Q: The target is the ferredoxin subunit of phenylpropionate dioxygenase, a small bacterial iron-sulfur protein that passes electrons to its partner enzyme. The binder is a nanobody, and residues are numbered sequentially along each chain.
Target sequence: MTWIRACEIDAVDDGEATVLQRSPEPPVAVFNVGGEFFATDDTCTHDNYSLADGYIDDEVVECPLHMAKFCIRTGKVLSPPATRGLTSYPVKVEDGAVYVDV
Starting nanobody: QVQLVESGGGLVQAGGSLRLSCGASGTISDFYYTGWYRQASGKQRELVASIRRSGRTRYADSVKGRFTISRDNAKNTVYLQMNSLKPEDTAVYYCKAVRYRSGDVYRYWGQGTQVTVSS

A model of the two together, with the target as the first chain:
């Protein structure tokens, strides 16, 4: 378990996301939904599209290429064409920053 | 433990105004996020307006220019001023608050207040 500082708590607005870049590991999307932070794999499991750039509606993110939908809270796939969910990562907020457990 | 109580709902004619209040039993300035949501019969709950501890606000497109969210830390209250009301604004309005303590998220919802706008 390794907590990585992803962003300042005020840097990502409600209904938005940012990318926590990692190396050599794949990037992590960090979402703000109604004041709550969540983290999942950033790469859509159907397409090579960044989910941080997807359409966010409440706890659902949609990849705009083929409209695959995922639950932001759990990473669970919600609609085709995706068939495999996203890894969901624990998040904590300390000292004004968002941390992700990768 | 925080409790949120909404008030100010009621029946109003189209074009009228209402001011909703969300009173908190805890210190409202400690909340990262406070928001007003609404749920019309048979629909999903949707964001209406929110305010962060920084003072930054966000509004649903359907209410921009008509509704104003504000916070009074001394009264421990968040307000939603609703002007130029339309029948489409009819819903139960809920207050939500979010805070972080010791790395953990705490979220609170009120029980709601009914707003009915007649044509």
């Amino acid at each position: 378990m390794t907590w990585i500082r992803a962003c300042e708590i005020d840097a990502v607005d409600d209904g938005e996301a940012t990318v926590l870049q990692r190396s050599p590991e794949p990037p992590v999307a960090v979402f703000n939904v109604g004041g709550e932070f969540f983290a999942t794999d950033d790469t859509c499991t159907h397409d090579n599209y960044s989910l941080a750039d997807g359409y966010i509606d409440d706890e659902v993110v949609e990849c705009p290429l083929h409209m695959a939908k995922f639950c932001i809270r759990t990473g669970k796939v919600l609609s085709p064409p995706a068939t495999r969910g996203l890894t969901s990562y624990p998040v904590k907020v300390e000292d004004g920053a968002v941390y992700v457990d990768v | 433990q925080v409790q949120l109580v909404e008030s100010g709902g009621g029946l109003v004619q189209a074009g009228g105004s209402l001011r909703l209040s969300c009173g908190a039993s805890g210190t409202i300035s400690d909340f990262y996020y406070t928001g007003w949501y609404r749920q019309a019969s048979g629909k999903q709950r949707e964001l209406v307006a929110s305010i962060r501890r920084s003072g930054r606000t966000r509004y649903a497109d359907s209410v921009k220019g008509r509704f104003t969210i504000s916070r009074d830390n001394a009264k421990n209250t968040v307000y939603l001023q609703m002007n130029s009301l339309k029948p489409e604004d009819t819903a139960v309005y809920y207050c939500k608050a979010v805070r972080y303590r010791s790395g953990d998220v705490y979220r609170y919802w009120g029980q709601g207040t009914q707003v009915t706008v007649s044509s």
What does the binding site look like?

A: It combines loops and strands and is rich in acids. On the target, D10, D13 and D14 lie in loops and E36 in a strand, with I9, F37 and V93 adding greasy surface. In the starting model, R52, R53, R56 and R58 in the binder's CDR2 form salt bridges with the three aspartates. In CDR1, Y32 and Y33 lie against the target around I9, D14 and G35. In CDR3, Y100 reaches I9, F37 and V93, while K96 and R107 pair with E36. All of this is computed: the structures are models, and each verdict on binding is a prediction derived from them, not a measurement.

Q: Start with S102A in CDR3. How does that mutant compare with the baseline?

A: It is predicted to bind about equally well, so the baseline is unchanged. S102 only grazes the target's E94, and A102 does the same. Swapping a small polar side chain for a small nonpolar one probably matters little where contact is so slight.

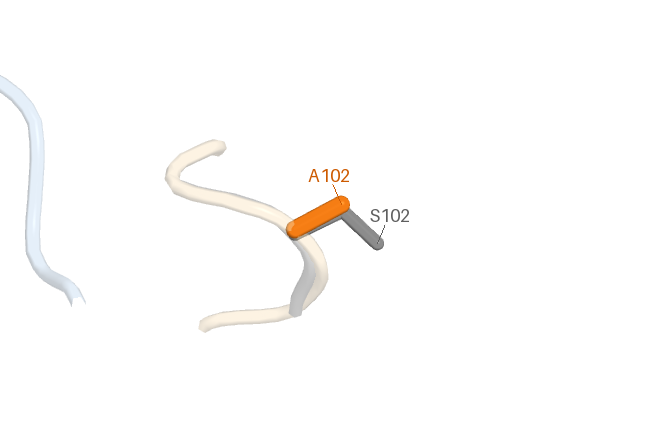
Close-up of S102A, with the old side chain in gray and the new one in orange; target residues would be blue, but none is close enough to be drawn. Each close-up shows one of several predicted models, with close polar atoms joined by dashes; a bond that most other predictions lack is treated as absent in the text.

Q: What about a double mutant, Y32L in CDR1 with Y100S in CDR3?

A: It is predicted to bind far worse, and the baseline stands. Y32 hydrogen-bonds to N32 and to the backbone of I9, and rests against I9, G35 and F37. Y100 lies against I9, F37 and V93 and hydrogen-bonds to the backbone of G35 and F37. The mutant has no reliable modelled placement, so its new contacts can't be read. Losing two aromatic side chains that also hydrogen-bond is a likely cause, but the pair can't be split into separate contributions.

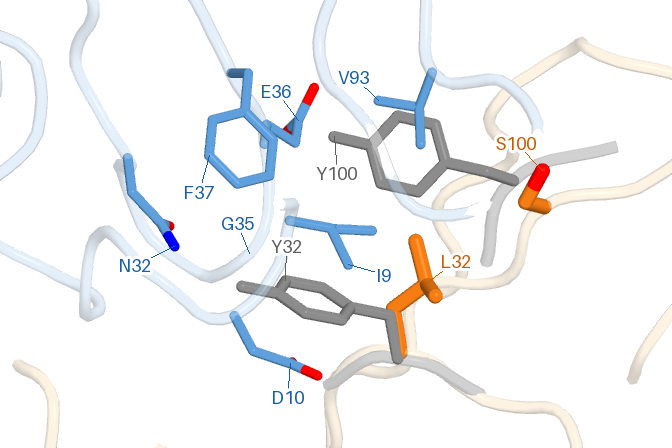
Close-up of Y32L and Y100S, laid onto the earlier design's pose, with target residues I9, D10, N32, G35, E36, F37 and V93.

Q: And Y33D in CDR1 together with V98T in CDR3?

A: This mutant comes out far behind in the prediction, so it isn't carried forward. Y33 sits against the target's D14, G34 and G35, and V98 against E36. Again the model gives no dependable pose. D33 would put a negative charge near D14, which plausibly hurts, but V98T changed at the same time and the blame can't be assigned.

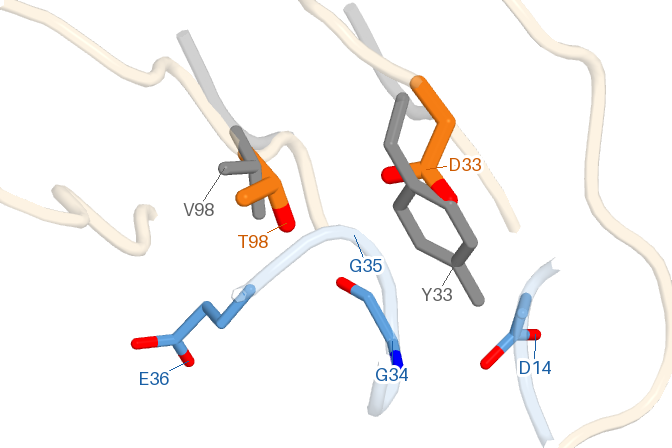
Close-up of Y33D and V98T, laid onto the earlier design's pose, with target residues D14, G34, G35 and E36.

Q: Suppose Y33 becomes phenylalanine instead, alongside G103N in CDR3?

A: The double mutant is predicted to bind worse, and the baseline holds. F33 keeps the contacts with D14, G34 and G35. G103 had paired backbone to backbone with the target's V93; N103 loses that and leans on E94 instead. Y100 also gives up its hydrogen bond to the backbone of F37. The lost hydrogen bonds fit the weaker prediction, though neither mutation is tested alone here.

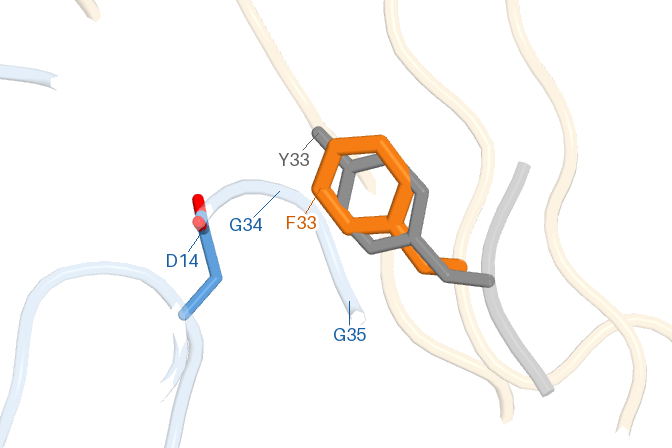
Close-up of Y33F, with target residues D14, G34 and G35.

Q: Now V98D by itself, in CDR3?

A: It falls far behind in the prediction, and the baseline remains in place. V98 is a nonpolar side chain resting against E36 of the target. With D98 the modelled pose is no longer trustworthy. An aspartate here would bring negative charge toward a glutamate, so repulsion is a reasonable inference.

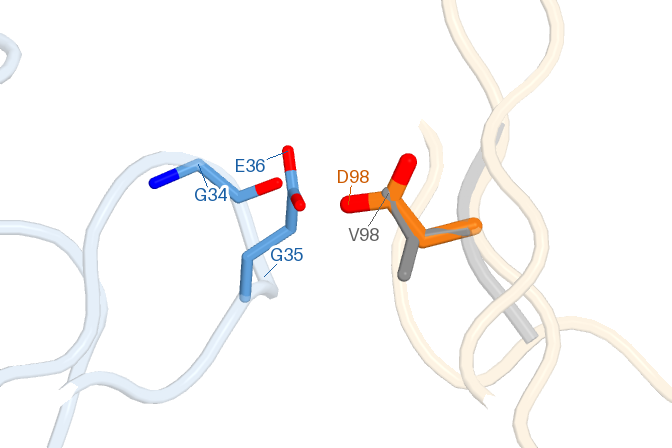
Close-up of V98D, laid onto the earlier design's pose, with target residues G34, G35 and E36.

Q: Does a larger aromatic, Y33W, change anything in CDR1?

A: The prediction puts it level with the baseline, which is therefore kept. W33 stays against G34 and G35 and hydrogen-bonds to D14. Around it, R52 gains a salt bridge with D10 and hydrogen bonds to the backbone of I9 and V12, while R58 loses its salt bridge and packing with D14 and R56 its packing on D13. These gains and losses may roughly cancel.

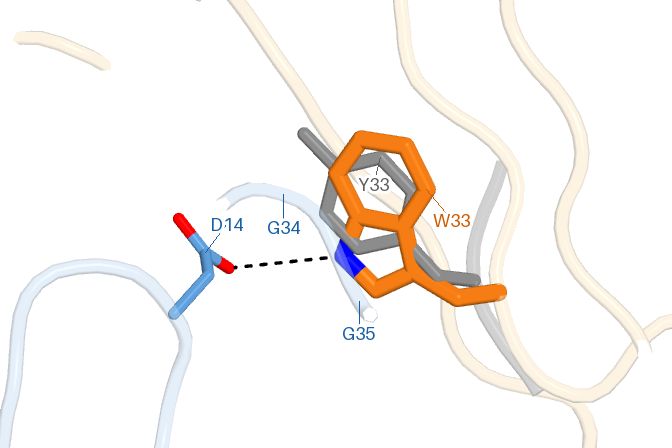
Close-up of Y33W, with target residues D14, G34 and G35.

Q: Next is a pair, S54N in CDR2 and S102D in CDR3. Where does that mutant land?

A: It comes out ahead in the prediction and becomes the new baseline, carrying N54 and D102. Neither position does much directly: N54 now brushes D10, and D102 stays at the fringe of E94, as S102 did. The clearer change is at R52, which gains hydrogen bonds to the backbone of D10 and V12, while R56 loses its packing against D13. The extra bonds at R52 may help, but the contacts don't say which mutation brings them.

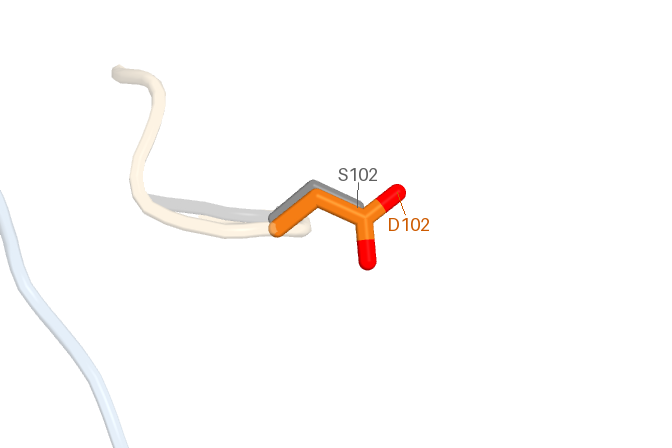
Close-up of S102D, with no target residue close enough to be drawn.

Q: On that baseline, what does R52N do in CDR2?

A: This mutant is predicted to bind better, so N52 joins the baseline. R52 held a salt bridge with D13 and hydrogen bonds to the backbone of D10 and V12. N52 keeps only a hydrogen bond to D13, while R56 gains one to the backbone of D10. By its own contacts position 52 looks poorer; perhaps a smaller, uncharged side chain sits more easily among the neighboring arginines.

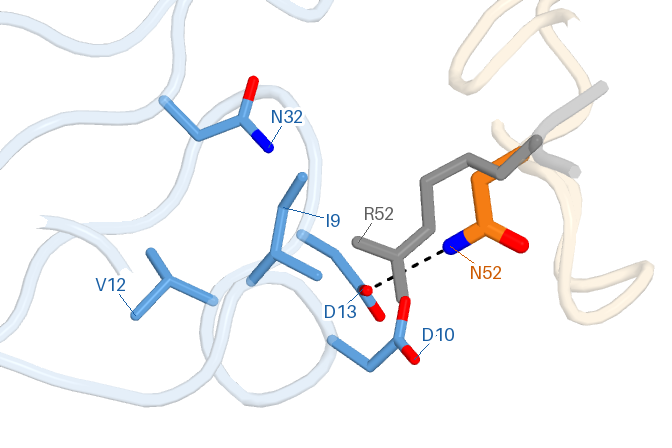
Close-up of R52N, with target residues I9, D10, V12, D13 and N32.

Q: How about V105A in CDR3?

A: It is predicted to bind better again, and A105 is carried forward. V105 lay against the target's E36; A105 hardly meets it. Y33 gains a hydrogen bond to D14, yet K96 loses its salt bridge with E36 and Y100 its packing against F37. The listed contacts don't clearly explain the improvement.

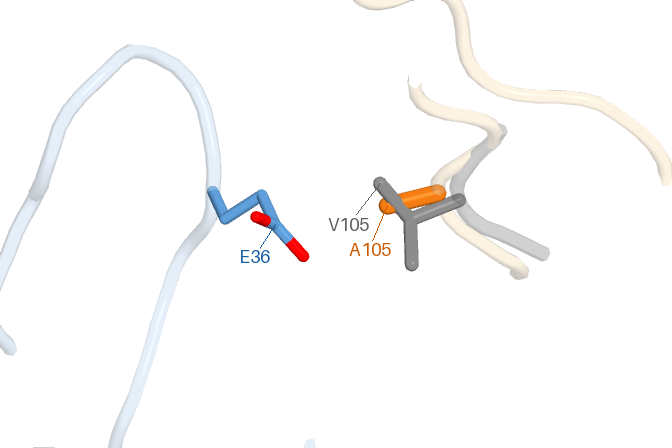
Close-up of V105A, with target residue E36.

Q: With the baseline changed, is Y33W worth asking about again?

A: Here it is predicted to bind worse, so Y33 is retained. The tyrosine now hydrogen-bonds to D14 as well as lying against D14, G34 and G35. W33 keeps the packing but not that bond. R58 trades its salt bridge with D14 for one with E16 and a hydrogen bond to D14's backbone, and K96 regains its bridge to E36. Losing the polar contact at 33 may outweigh those gains; in the earlier background, tryptophan did have a hydrogen bond to D14.

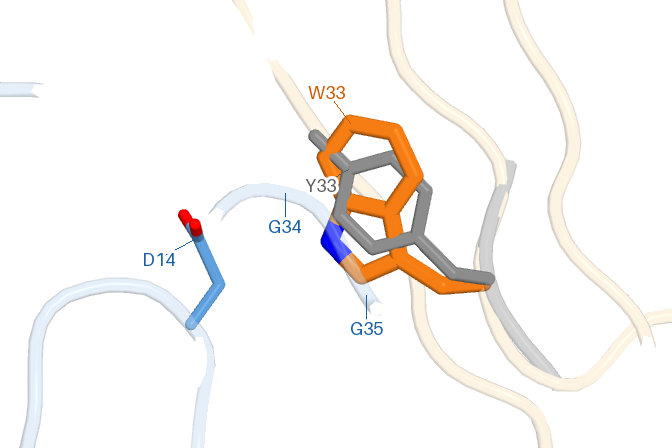
Close-up of Y33W in the updated baseline, with target residues D14, G34 and G35.

Q: What happens with R58L in CDR2?

A: The mutant comes out behind in the prediction and isn't kept. R58 packs against D14 and forms a salt bridge with it. L58 retains the packing but, being uncharged, can't make the bridge, which is the likeliest reason for the drop.

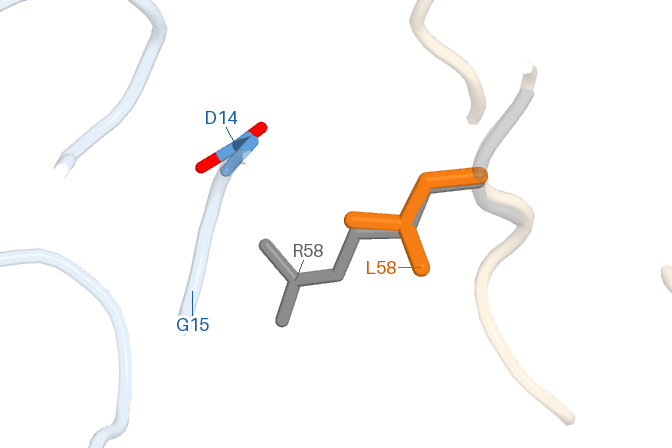
Close-up of R58L, with target residues D14 and G15.

Q: And N52R, which restores arginine in CDR2?

A: It is predicted to bind worse than the baseline, so N52 stays. R52 recovers its salt bridge with D13 and its hydrogen bonds to the backbone of D10 and V12. In exchange, R53 loses its salt bridge with D10, and R56 its hydrogen bond to D10's backbone. As with the forward change, the arginine probably competes with its neighbors, so more contacts at one position need not help the whole.

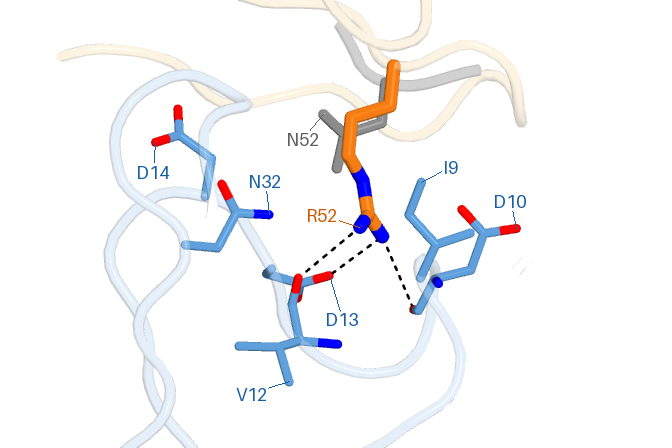
Close-up of N52R, with target residues I9, D10, V12, D13, D14 and N32.

Q: Can G103 in CDR3 become proline, G103P?

A: That mutant is predicted to bind worse, and glycine is retained. The backbone pairing between G103 and the target's V93 disappears, and P103 makes no lasting contact of its own. Y33 loses its hydrogen bond to D14 and Y100 the one to F37's backbone, although K96 regains its salt bridge with E36 and Y100 its packing on F37. D102 also ends up near E94, negative beside negative. Glycine's freedom from a side chain probably suits this backbone contact.

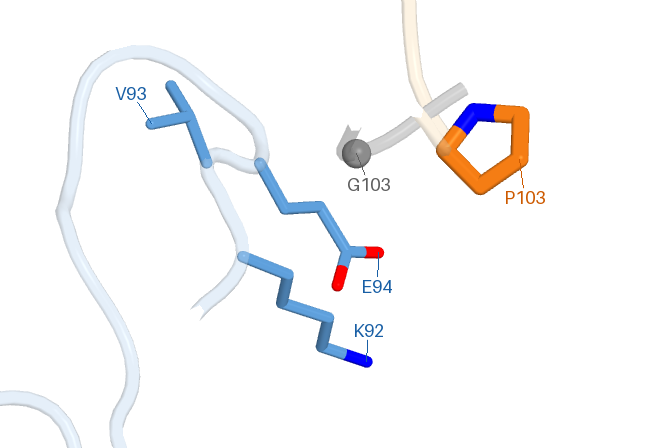
Close-up of G103P, with target residues K92, V93 and E94.

Q: What of S50K, at the start of CDR2?

A: It comes out far behind in the prediction, and S50 remains. In the baseline, S50 hydrogen-bonds to the target's D14. With K50 the model can't place the binder reliably. Lysine's positive charge should suit an aspartate, so its much greater size is the likelier problem, though no dependable contacts exist to confirm that.

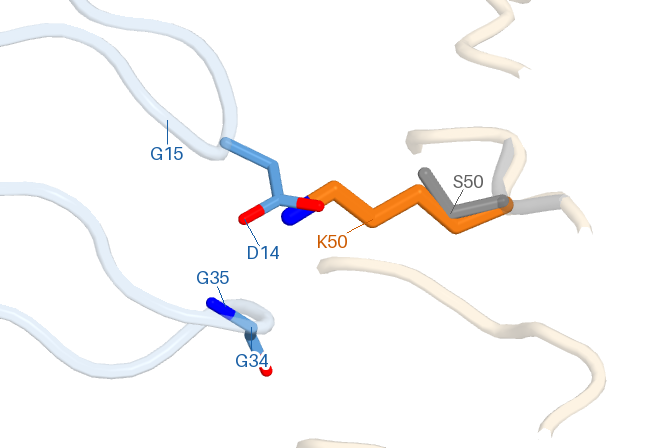
Close-up of S50K, laid onto the earlier design's pose, with target residues D14, G15, G34 and G35.

Q: Would a small polar residue do at position 33, as in Y33S?

A: The prediction is worse, so the tyrosine is kept. S33 only skims G34 and G35, losing both the packing and the hydrogen bond to D14, and N52 drops its hydrogen bond to D13. Serine is polar but probably too small to replace an aromatic ring here.

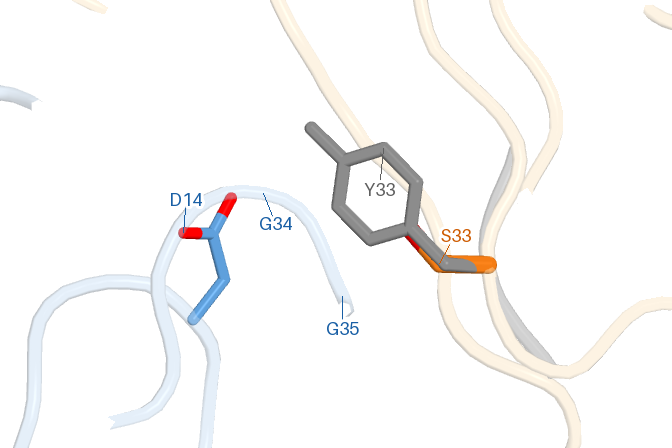
Close-up of Y33S, with target residues D14, G34 and G35.

Q: And Y100V, in the middle of CDR3?

A: It is predicted to bind far worse, leaving the baseline as it is. V100 still rests against I9 and V93, but the hydrogen bonds to the backbone of G35 and F37 are gone. R56 also loses its bond to D10's backbone, while K96 regains its salt bridge with E36. Valine can fill greasy space but has no polar group to replace tyrosine's, a plausible reason for the large drop.

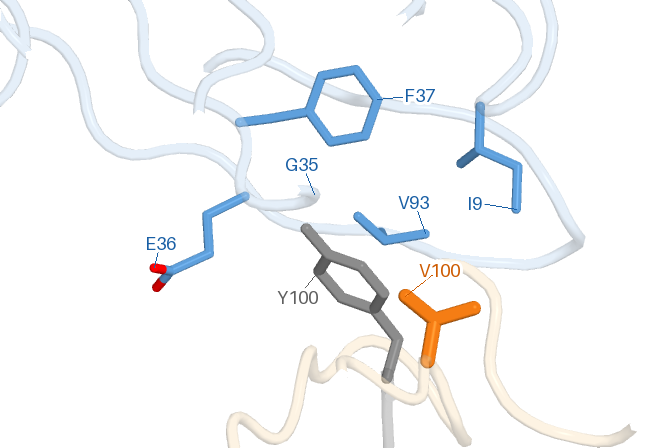
Close-up of Y100V, with target residues I9, G35, E36, F37 and V93.

Q: How does R58P in CDR2 fare?

A: It falls behind in the prediction, and R58 is retained. P58 keeps neither the packing nor the salt bridge with D14. N54 gains a hydrogen bond to D10's backbone, evidently not enough to compensate. Losing the positive charge beside D14 is the simplest explanation.

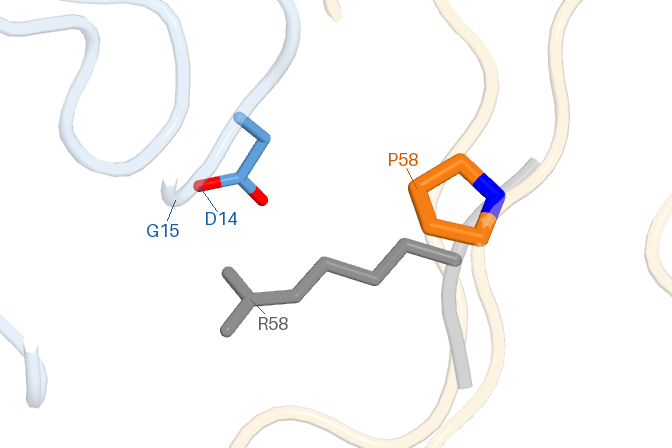
Close-up of R58P, with target residues D14 and G15.

Q: Which design is the overall best, and how does it compare with the start?

A: The best is the baseline carrying S54N, S102D, R52N and V105A. It is predicted to bind far better than the starting nanobody, with a confidently modelled interface, though whether it really binds is unknown.
Final nanobody: QVQLVESGGGLVQAGGSLRLSCGASGTISDFYYTGWYRQASGKQRELVASINRNGRTRYADSVKGRFTISRDNAKNTVYLQMNSLKPEDTAVYYCKAVRYRDGDAYRYWGQGTQVTVSS

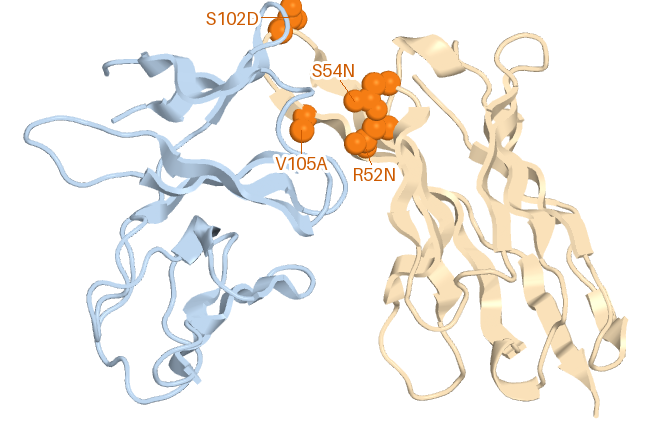
The whole final complex, with the target in pale blue, the binder in pale orange and the side chains that differ from the start as orange spheres.

Q: So what does this target want from a binder?

A: The predictions favor positive charge facing the acidic loop, but not at every position. R58 should stay an arginine for D14, since leucine and proline both fare worse. R53 and R56 serve D10 and D13 in the final model, though neither is tested directly. At 52, asparagine is favored over arginine in both directions, so avoid crowding that cluster.

Position 50 favors a small polar residue near D14, with lysine strongly disfavored. Position 33 favors an aromatic that can also hydrogen-bond: serine is too little, and tryptophan ranges from level to worse depending on the background. Y100 needs both its ring and its polar group, because valine keeps the greasy contacts and still falls far behind. Y32 looks important from its contacts, but is changed only alongside Y100.

Beside E36, keep V98 nonpolar and avoid acid; threonine is seen only in a failing pair. Alanine is favored at 105, for reasons the contacts leave open. G103 should remain glycine to preserve its backbone pairing with V93; proline loses it, as does asparagine in a double mutant. The benefit of N54 and D102 belongs to the pair until each is tested alone.